Designing a nanobody against Tpk1

How does a protein grip a surface that is oily in some places and polar right beside them? This site on Tpk1, from Arundo donax, mixes hydrophobic side chains with histidines and charged residues across several strands and loops. Covering nonpolar surface is generally favorable, but any polar group buried along the way needs a partner to replace the water it loses.

The target sequence, which may be one domain of the protein, is: MGNINVLHLFPNVKIVLLSDDCLIFLLPKTHRHEIHIERLVEGPHCGLIPIGMPSTGTTATGLRWNLDNASMSYGGLISTSNIVEEDTVTITSDSDLIWTISLRN

The starting binder, a nanobody of 125 residues, is: QVQLVETGGGLVQTGGSLRLSCKASGRTSSLKDMGWFRQAPGKERDFVAKIIFFPNILTYADSVKGRFTISRDNASNMVYLLMNNLKPEDTAVYYCAARLTITFDIDNPEYYDYWGQGTQVTVSS

This is the structural model for those sequences.
Amino acid sequence: MGNINVLHLFPNVKIVLLSDDCLIFLLPKTHRHEIHIERLVEGPHCGLIPIGMPSTGTTATGLRWNLDNASMSYGGLISTSNIVEEDTVTITSDSDLIWTISLRN
Amino acid sequence: QVQLVETGGGLVQTGGSLRLSCKASGRTSSLKDMGWFRQAPGKERDFVAKIIFFPNILTYADSVKGRFTISRDNASNMVYLLMNNLKPEDTAVYYCAARLTITFDIDNPEYYDYWGQGTQVTVSS
């Protein structure tokens, strides 16, 4: 497991963090996201973490353990040990999410 | 410097389709994403869609999800916006935008470094 730096984001500033082992990216709740996985570089390990407020409905596809309108809470049940299964991951939520994905080599 | 040129706008009937194109030229290797904003008369510029080049993430405003598709041809530095099932409320000048850094507020035009001149899309009843 490599070094991961995750900053708690304040309302006016967000930081995308990169490390040797991982990409970390913010997915705002007001939008729909399609993540096109570059399998030679990204994965297979990934995660979704709600921030700001608990999610009462997160839907994610293209993962080994998909989410179907799932509840997720800050510090509670979250999807931090998932695996990308398909070339495209789709994500919608009622909360801002952090997307994390491992980097190969 | 980067220059952005939009094409593909025009007049279309409700329910119709258009494809907008944006060609990026100049020092394009430093760009991190490209996207589309639109501005209706008397309104602010609104986010429509964008594509981050790496990680490869496509993001859509709620108002256009399921109807619009953004795509990129990396070899030609072209970004496209396929607009289906157009409605009169989609009438606007559509602007291509690009930036050198991925920053927080993706809806805010202030954080985009380069802009095209815009192309008019008019959807008639």

All structures and outcomes here are computed predictions, with no binding measurements behind them. Residues are numbered sequentially along each chain, not by an antibody scheme.

In the starting model, the binder's CDR2 loop and adjoining framework run alongside the target strand from R32 to H36, while its CDR3 loop reaches target residues including P11, F25, L26 and H31. Each step makes one or more replacements in the baseline, the best design so far, and is compared with it.

1. What does L58Q do in CDR2? Result: The modelled interface deteriorates. The binder's L58 forms a backbone hydrogen bond with target E34 and rests against target H36. Glutamine keeps both contacts and adds a hydrogen bond to H36. That bond may not repay the cost of taking an amide out of water, which suggests that a nonpolar side chain suits this spot better. L58 stays.

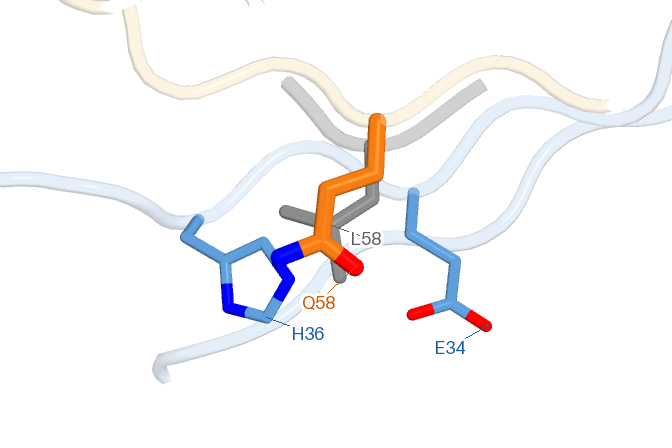
L58Q beside target E34 and H36, with the old side chain in gray, the new one in orange and target residues in blue. The close-ups each come from a single predicted structure, whose polar contacts are dashed; some don't hold up in repeat predictions, and the text doesn't count them.

2. How does L58I/F104M/D107G fare, spanning CDR2 and CDR3? Result: The modelled interface gets worse, and the baseline stands. Before the change, L58 pairs with the target strand, F104 lies against target P11 and L26, and D107 hydrogen-bonds to target H31. Afterwards the binder cannot be placed reliably. Altered branching, a lost aromatic ring or glycine's flexibility could each contribute.

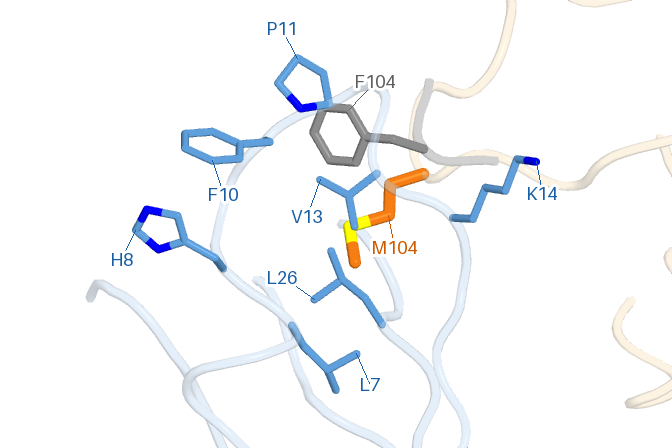
F104M with nearby target residues, including P11, V13 and L26.

3. What happens with D107S alone, in CDR3? Result: The modelled interface is essentially unchanged. Aspartate touches and hydrogen-bonds to target H31, whereas the shorter serine only grazes it. That hydrogen bond therefore seems dispensable in this design. With nothing gained, D107 remains.

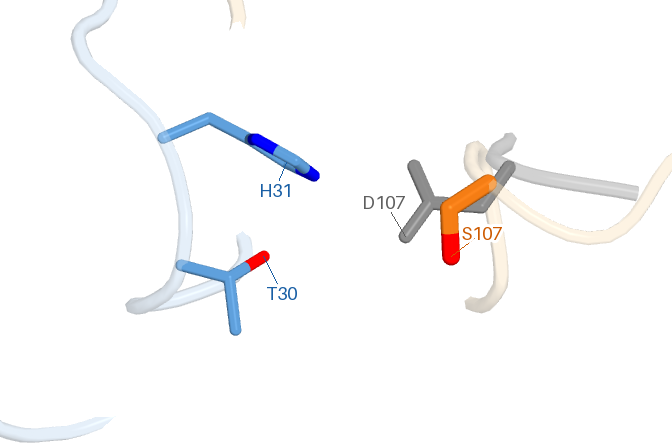
D107S near target T30 and H31.

4. What about I106F, next door? Result: The modelled interface improves. Isoleucine sits against target P28 and H31; phenylalanine keeps those contacts and also reaches target F25. Elsewhere, the binder's framework residue Y60 settles against target E34. A broad ring plausibly covers this patch of ring-shaped side chains more fully than isoleucine can. I106F enters the baseline.

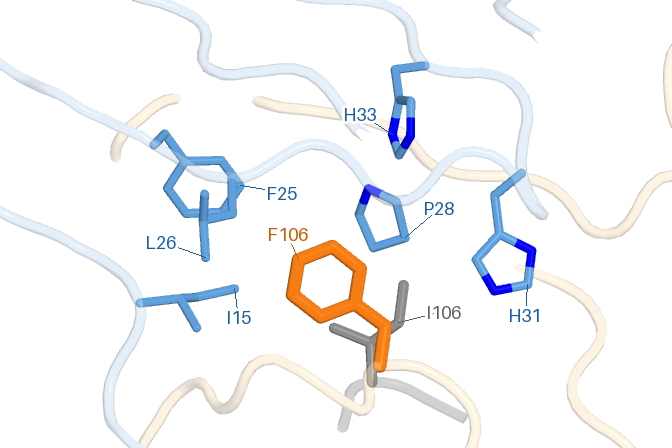
I106F among target residues including F25, P28 and H31.

5. What follows from N56K/D107L, with one replacement in each loop? Result: The pair improves the modelled interface and is carried forward. Like the asparagine before it, K56 lies against target H36 and shares a backbone hydrogen bond with it. D107 only brushes target H31 in the baseline, and leucine makes no lasting contact. These contacts do not explain the gain, and neither replacement can claim it alone.

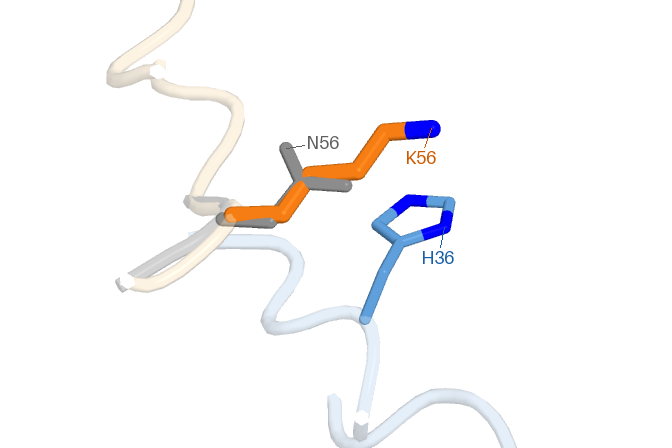
N56K next to target H36.

6. What if the same positions take K56P/L107G? Result: The modelled interface deteriorates sharply, so K56 and L107 stay. K56 pairs with the backbone of target H36 and L107 has no stable partner; the variant has no dependable bound position at all. Proline lacks a backbone NH and fits poorly into paired strands, while glycine may loosen CDR3. Either could be responsible, and glycine at 107 also features in the decline at step 2.

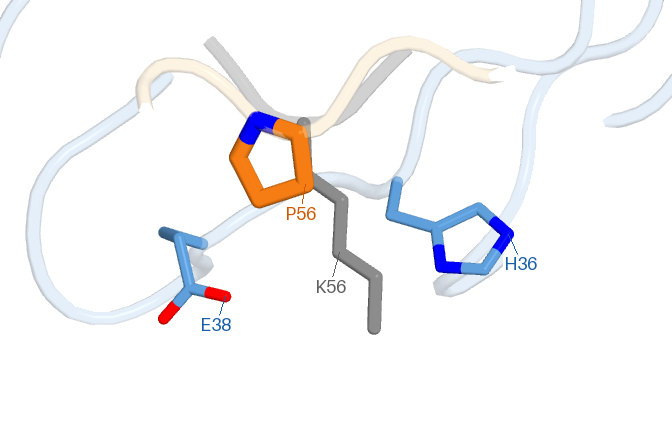
K56P near target H36 and E38.

7. How does the design respond to L58F/T103N/D105N? Result: The modelled interface holds about level, and the baseline is kept. Phenylalanine preserves leucine's backbone bond to target E34 and its contact with target H36. In CDR3, T103 skims target K14 and I15, and D105 skims target N12; neither asparagine finds a regular partner. Position 58 appears to have room for a ring, and the contacts lost are marginal.

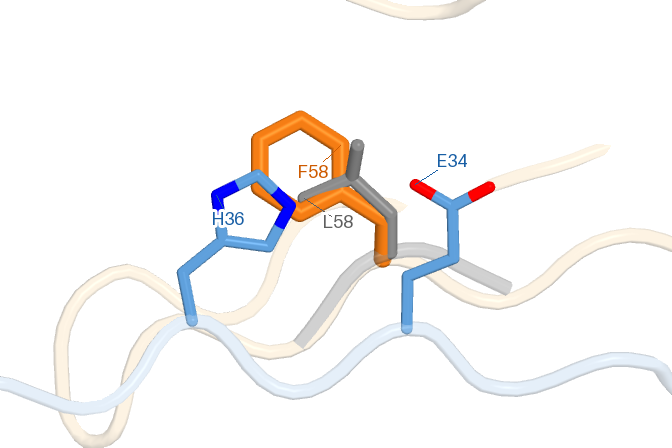
L58F beside target E34 and H36.

8. What is the effect of I57H in CDR2? Result: A large deterioration of the modelled interface follows. I57 nestles among target F25, L27 and I35, all hydrophobic, and with histidine the prediction no longer settles on a convincing complex. The likely reason is that a flat, polar imidazole fits this cluster badly and finds no side chain in it to hydrogen-bond with. I57 is retained.

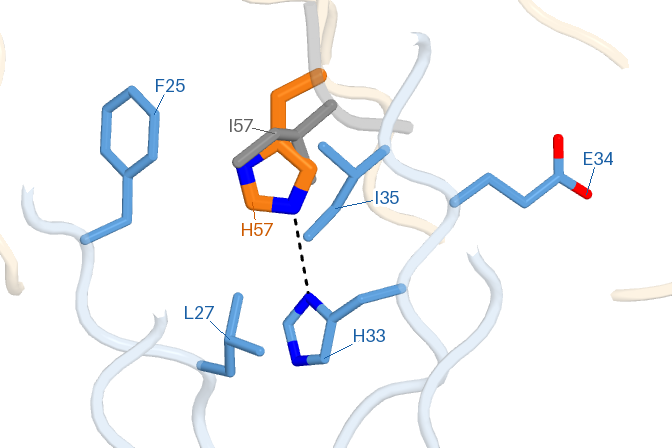
I57H with target residues including F25, L27 and I35.

9. Where does T59Y/L107E lead? Result: There is little change in the modelled interface. In CDR2, tyrosine reproduces threonine's contacts with target H31 and H33, including a hydrogen bond to H33. E107 just reaches target H31, where leucine had no settled contact. The binder's I57 trades target L27 for H33, and its L58 gains packing with target E34. However, framework F47 leaves target H31 and Y60 loses its backbone bond to target R32. Gains and losses may cancel, and the baseline stays.

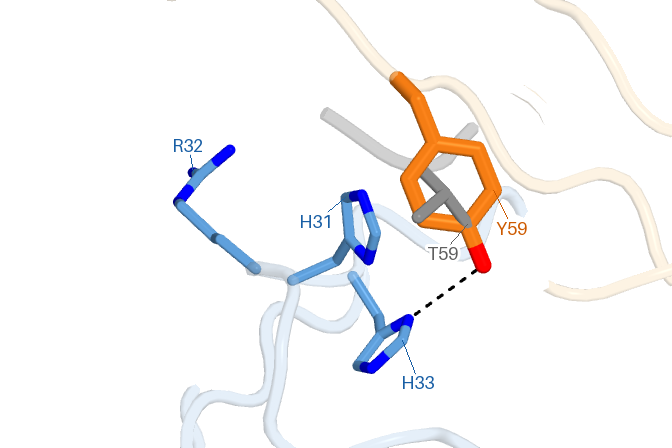
T59Y alongside target H31, R32 and H33.

10. What does D105N do by itself in CDR3? Result: The modelled interface stays much as it is. Aspartate makes only glancing contact with target N12, and asparagine holds no consistent contact. Removing the charge seems to matter little while this residue is so loosely engaged. The replacement is not adopted here.

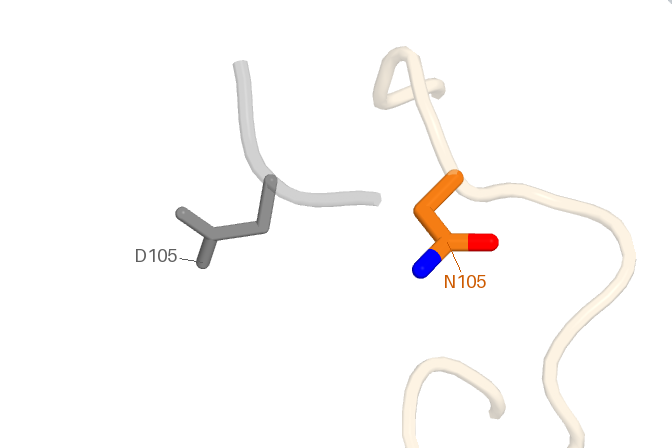
D105N, with the old binder laid onto the new pose and no target residue close enough to be drawn.

11. And T103N by itself, in the same loop? Result: Neither gain nor loss is evident in the modelled interface. Threonine and asparagine both lightly touch target K14 and I15, as might be expected of small polar residues at the rim of a site. T103 remains.

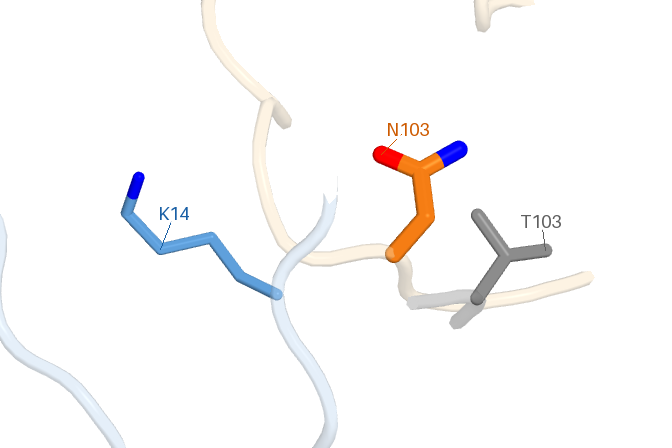
T103N near target K14.

12. What comes of combining L58F/D105N/L107D? Result: The modelled interface improves, and all three replacements join the baseline. F58 keeps the backbone bond to target E34 and the contact with target H36. Where D105 only skimmed target N12, N105 now lies against target F25, L26 and P28 and hydrogen-bonds to the L26 backbone. Position 107 regains its original aspartate, which touches and hydrogen-bonds to target H31 as leucine did not.

A neutral amide is easier to bury than a carboxylate and can donate a hydrogen bond, which may suit N105 to its new setting. Yet D105N brings no gain in steps 7 or 10, both with L107. The benefit may depend on the combination, perhaps through a reseating of CDR3.

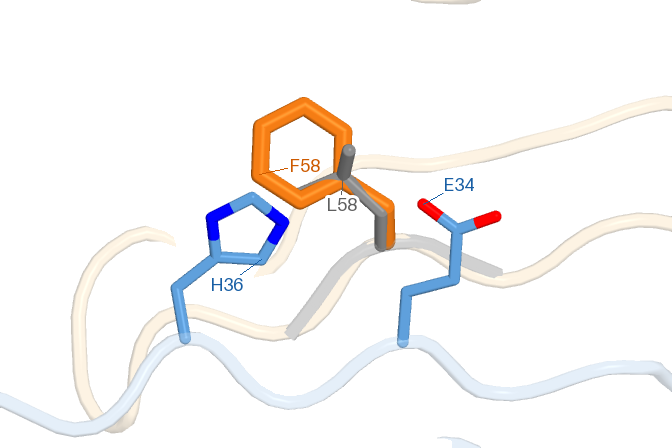
L58F next to target E34 and H36.

13. How does F53Y/T103N compare? Result: The modelled interface is about the same, leaving the baseline in place. Position 53 in CDR2 has no persistent target contact with either ring, so the added hydroxyl probably has little to act on. At 103, asparagine gives up only threonine's faint touch on target K14.

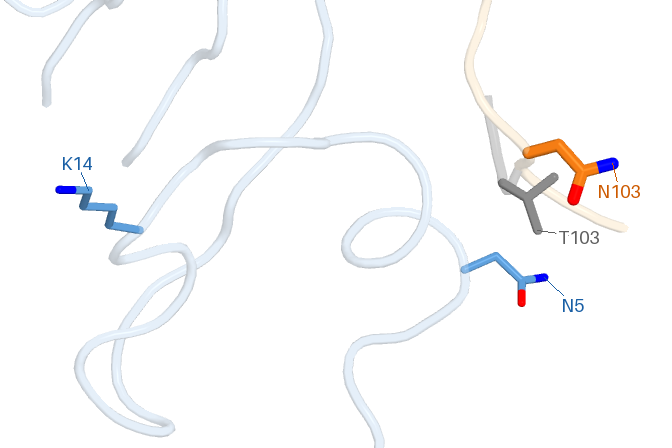
T103N near target N5 and K14.

14. What happens with I102V in CDR3? Result: The modelled interface deteriorates, so I102 stays. Isoleucine rests on target F25. Valine, one carbon smaller, keeps that contact and adds packing and a backbone hydrogen bond with target I15. The binder's F104 gains target D96 and its Y111 gains target N12, while its F106 loses target L26. The loop seems to shift, but the contacts do not clearly explain the decline.

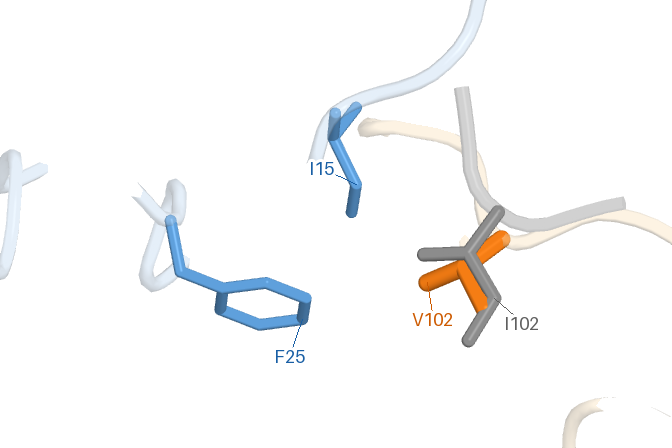
I102V with target I15 and F25.

15. What about the same valine within I102V/T103N/E110K? Result: This time the modelled interface shows no real change, and the baseline is kept. V102 lacks isoleucine's steady contact with target F25. Position 103 shifts its light touch from target K14 to I24 and F25, and CDR3 position 110 engages the target with neither charge. Valine's cost evidently depends on its neighbors, for reasons these contacts leave unclear.

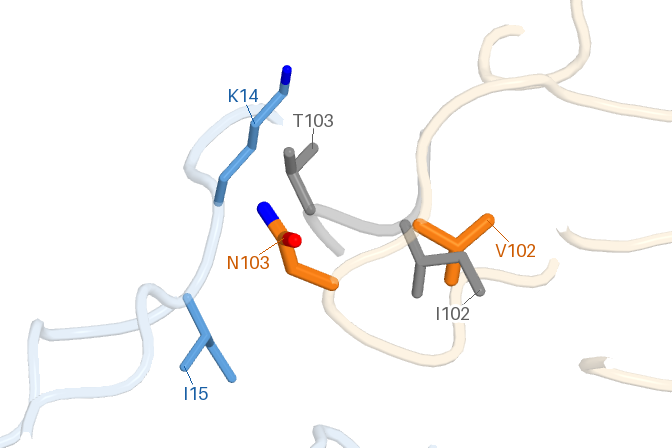
T103N and I102V near target K14 and I15, with the old binder laid onto the new pose.

16. What does T103N/E110K do with I102 in place? Result: The modelled interface is again largely unaffected. N103 grazes target I24 where threonine grazed K14, and neither E110 nor K110 holds on to the target. Both positions appear peripheral enough to tolerate these changes, even a charge reversal. Neither replacement is kept.

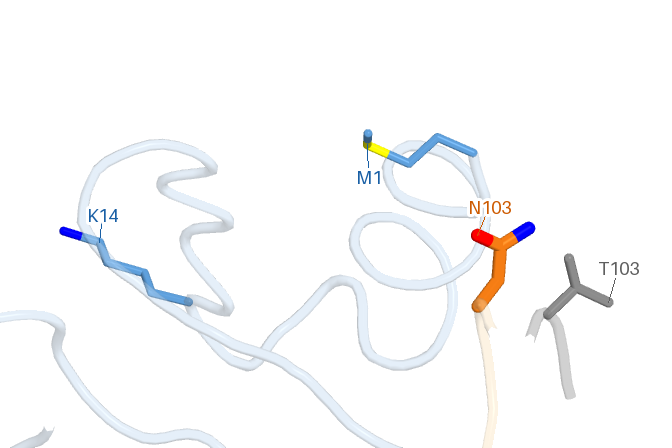
T103N near target M1 and K14.

17. How does P55S/F104Y fare across the two loops? Result: The modelled interface deteriorates severely, and the baseline stands. There, P55 lies against target L23 and F25, and F104 against target V13. The variant yields no trustworthy arrangement of the two proteins. Serine gives up proline's rigidity and nonpolar surface, while tyrosine brings a hydroxyl to a hydrophobic contact. Both are plausible causes, and this step cannot separate them.

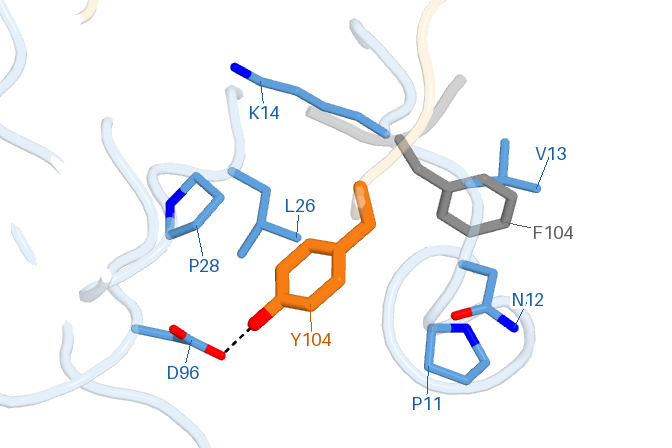
F104Y among target residues including P11, V13 and L26.

18. What is the outcome of F54R/F104L, also in CDR2 and CDR3? Result: The modelled interface is much worse, and both phenylalanines stay. F54 has only a slight touch on target V41 and E42, while F104 rests on target V13; the variant cannot be positioned with confidence. Arginine adds charge and leucine removes a ring. Position 104 is also changed in steps 2 and 17, which hints that phenylalanine matters there, although it is never replaced alone.

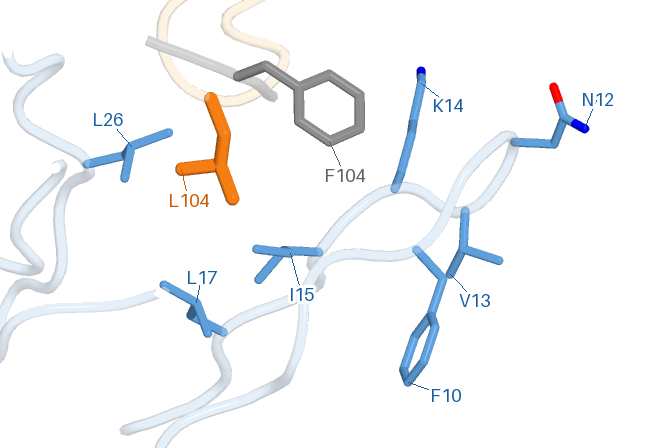
F104L among target residues including V13, I15 and L26.

The best design overall is the baseline from step 12, which differs from the start by N56K/L58F/D105N/I106F. Its modelled interface is far better than the starting one, though predicted with only moderate confidence.

Its sequence is: QVQLVETGGGLVQTGGSLRLSCKASGRTSSLKDMGWFRQAPGKERDFVAKIIFFPKIFTYADSVKGRFTISRDNASNMVYLLMNNLKPEDTAVYYCAARLTITFNFDNPEYYDYWGQGTQVTVSS

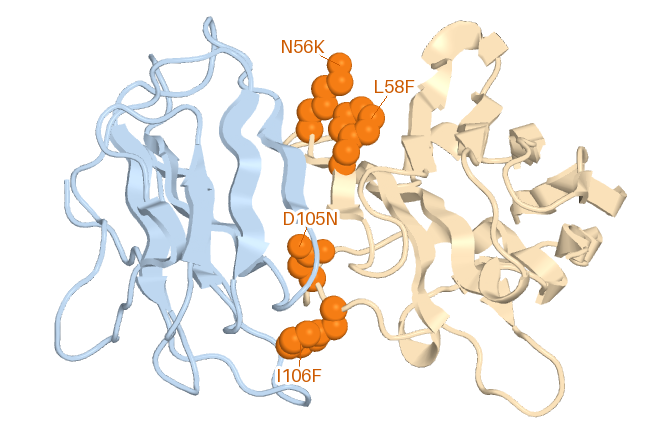
The whole final complex, with the target in pale blue, the binder in pale orange and side chains that differ from the start as orange spheres.

So what does this target want from a binder? The predictions favor a strand-like pairing, with binder positions 56, 58 and 60 hydrogen-bonding to the backbone of target H36, E34 and R32. Lysine serves at 56, and nonpolar leucine or phenylalanine at 58. At 59, threonine or tyrosine can hydrogen-bond to target H33. Beside this pairing, they favor hydrophobic cover for target F25 and its neighbors from binder I52, P55, I57 and I102, with the clearest evidence for I57.

In CDR3, the predictions favor phenylalanine at 106, which ends up against target L26, and probably at 104, against target V13. They also favor N105, bonded to the backbone of target L26, together with D107 at target H31, a pair that arrives alongside F58. Binder positions 53, 103 and 110 tolerate the replacements tried.

The models argue against histidine at 57, glutamine at 58 and, depending on context, valine at 102. Proline at 56, glycine at 107, serine at 55, arginine at 54, isoleucine at 58 and replacements of F104 also call for caution, though each appears only in combinations that deteriorate. Overall, the predictions favor intact backbone pairing and well-fitted hydrophobic surfaces, and an extra hydrogen bond is no guarantee of a better design.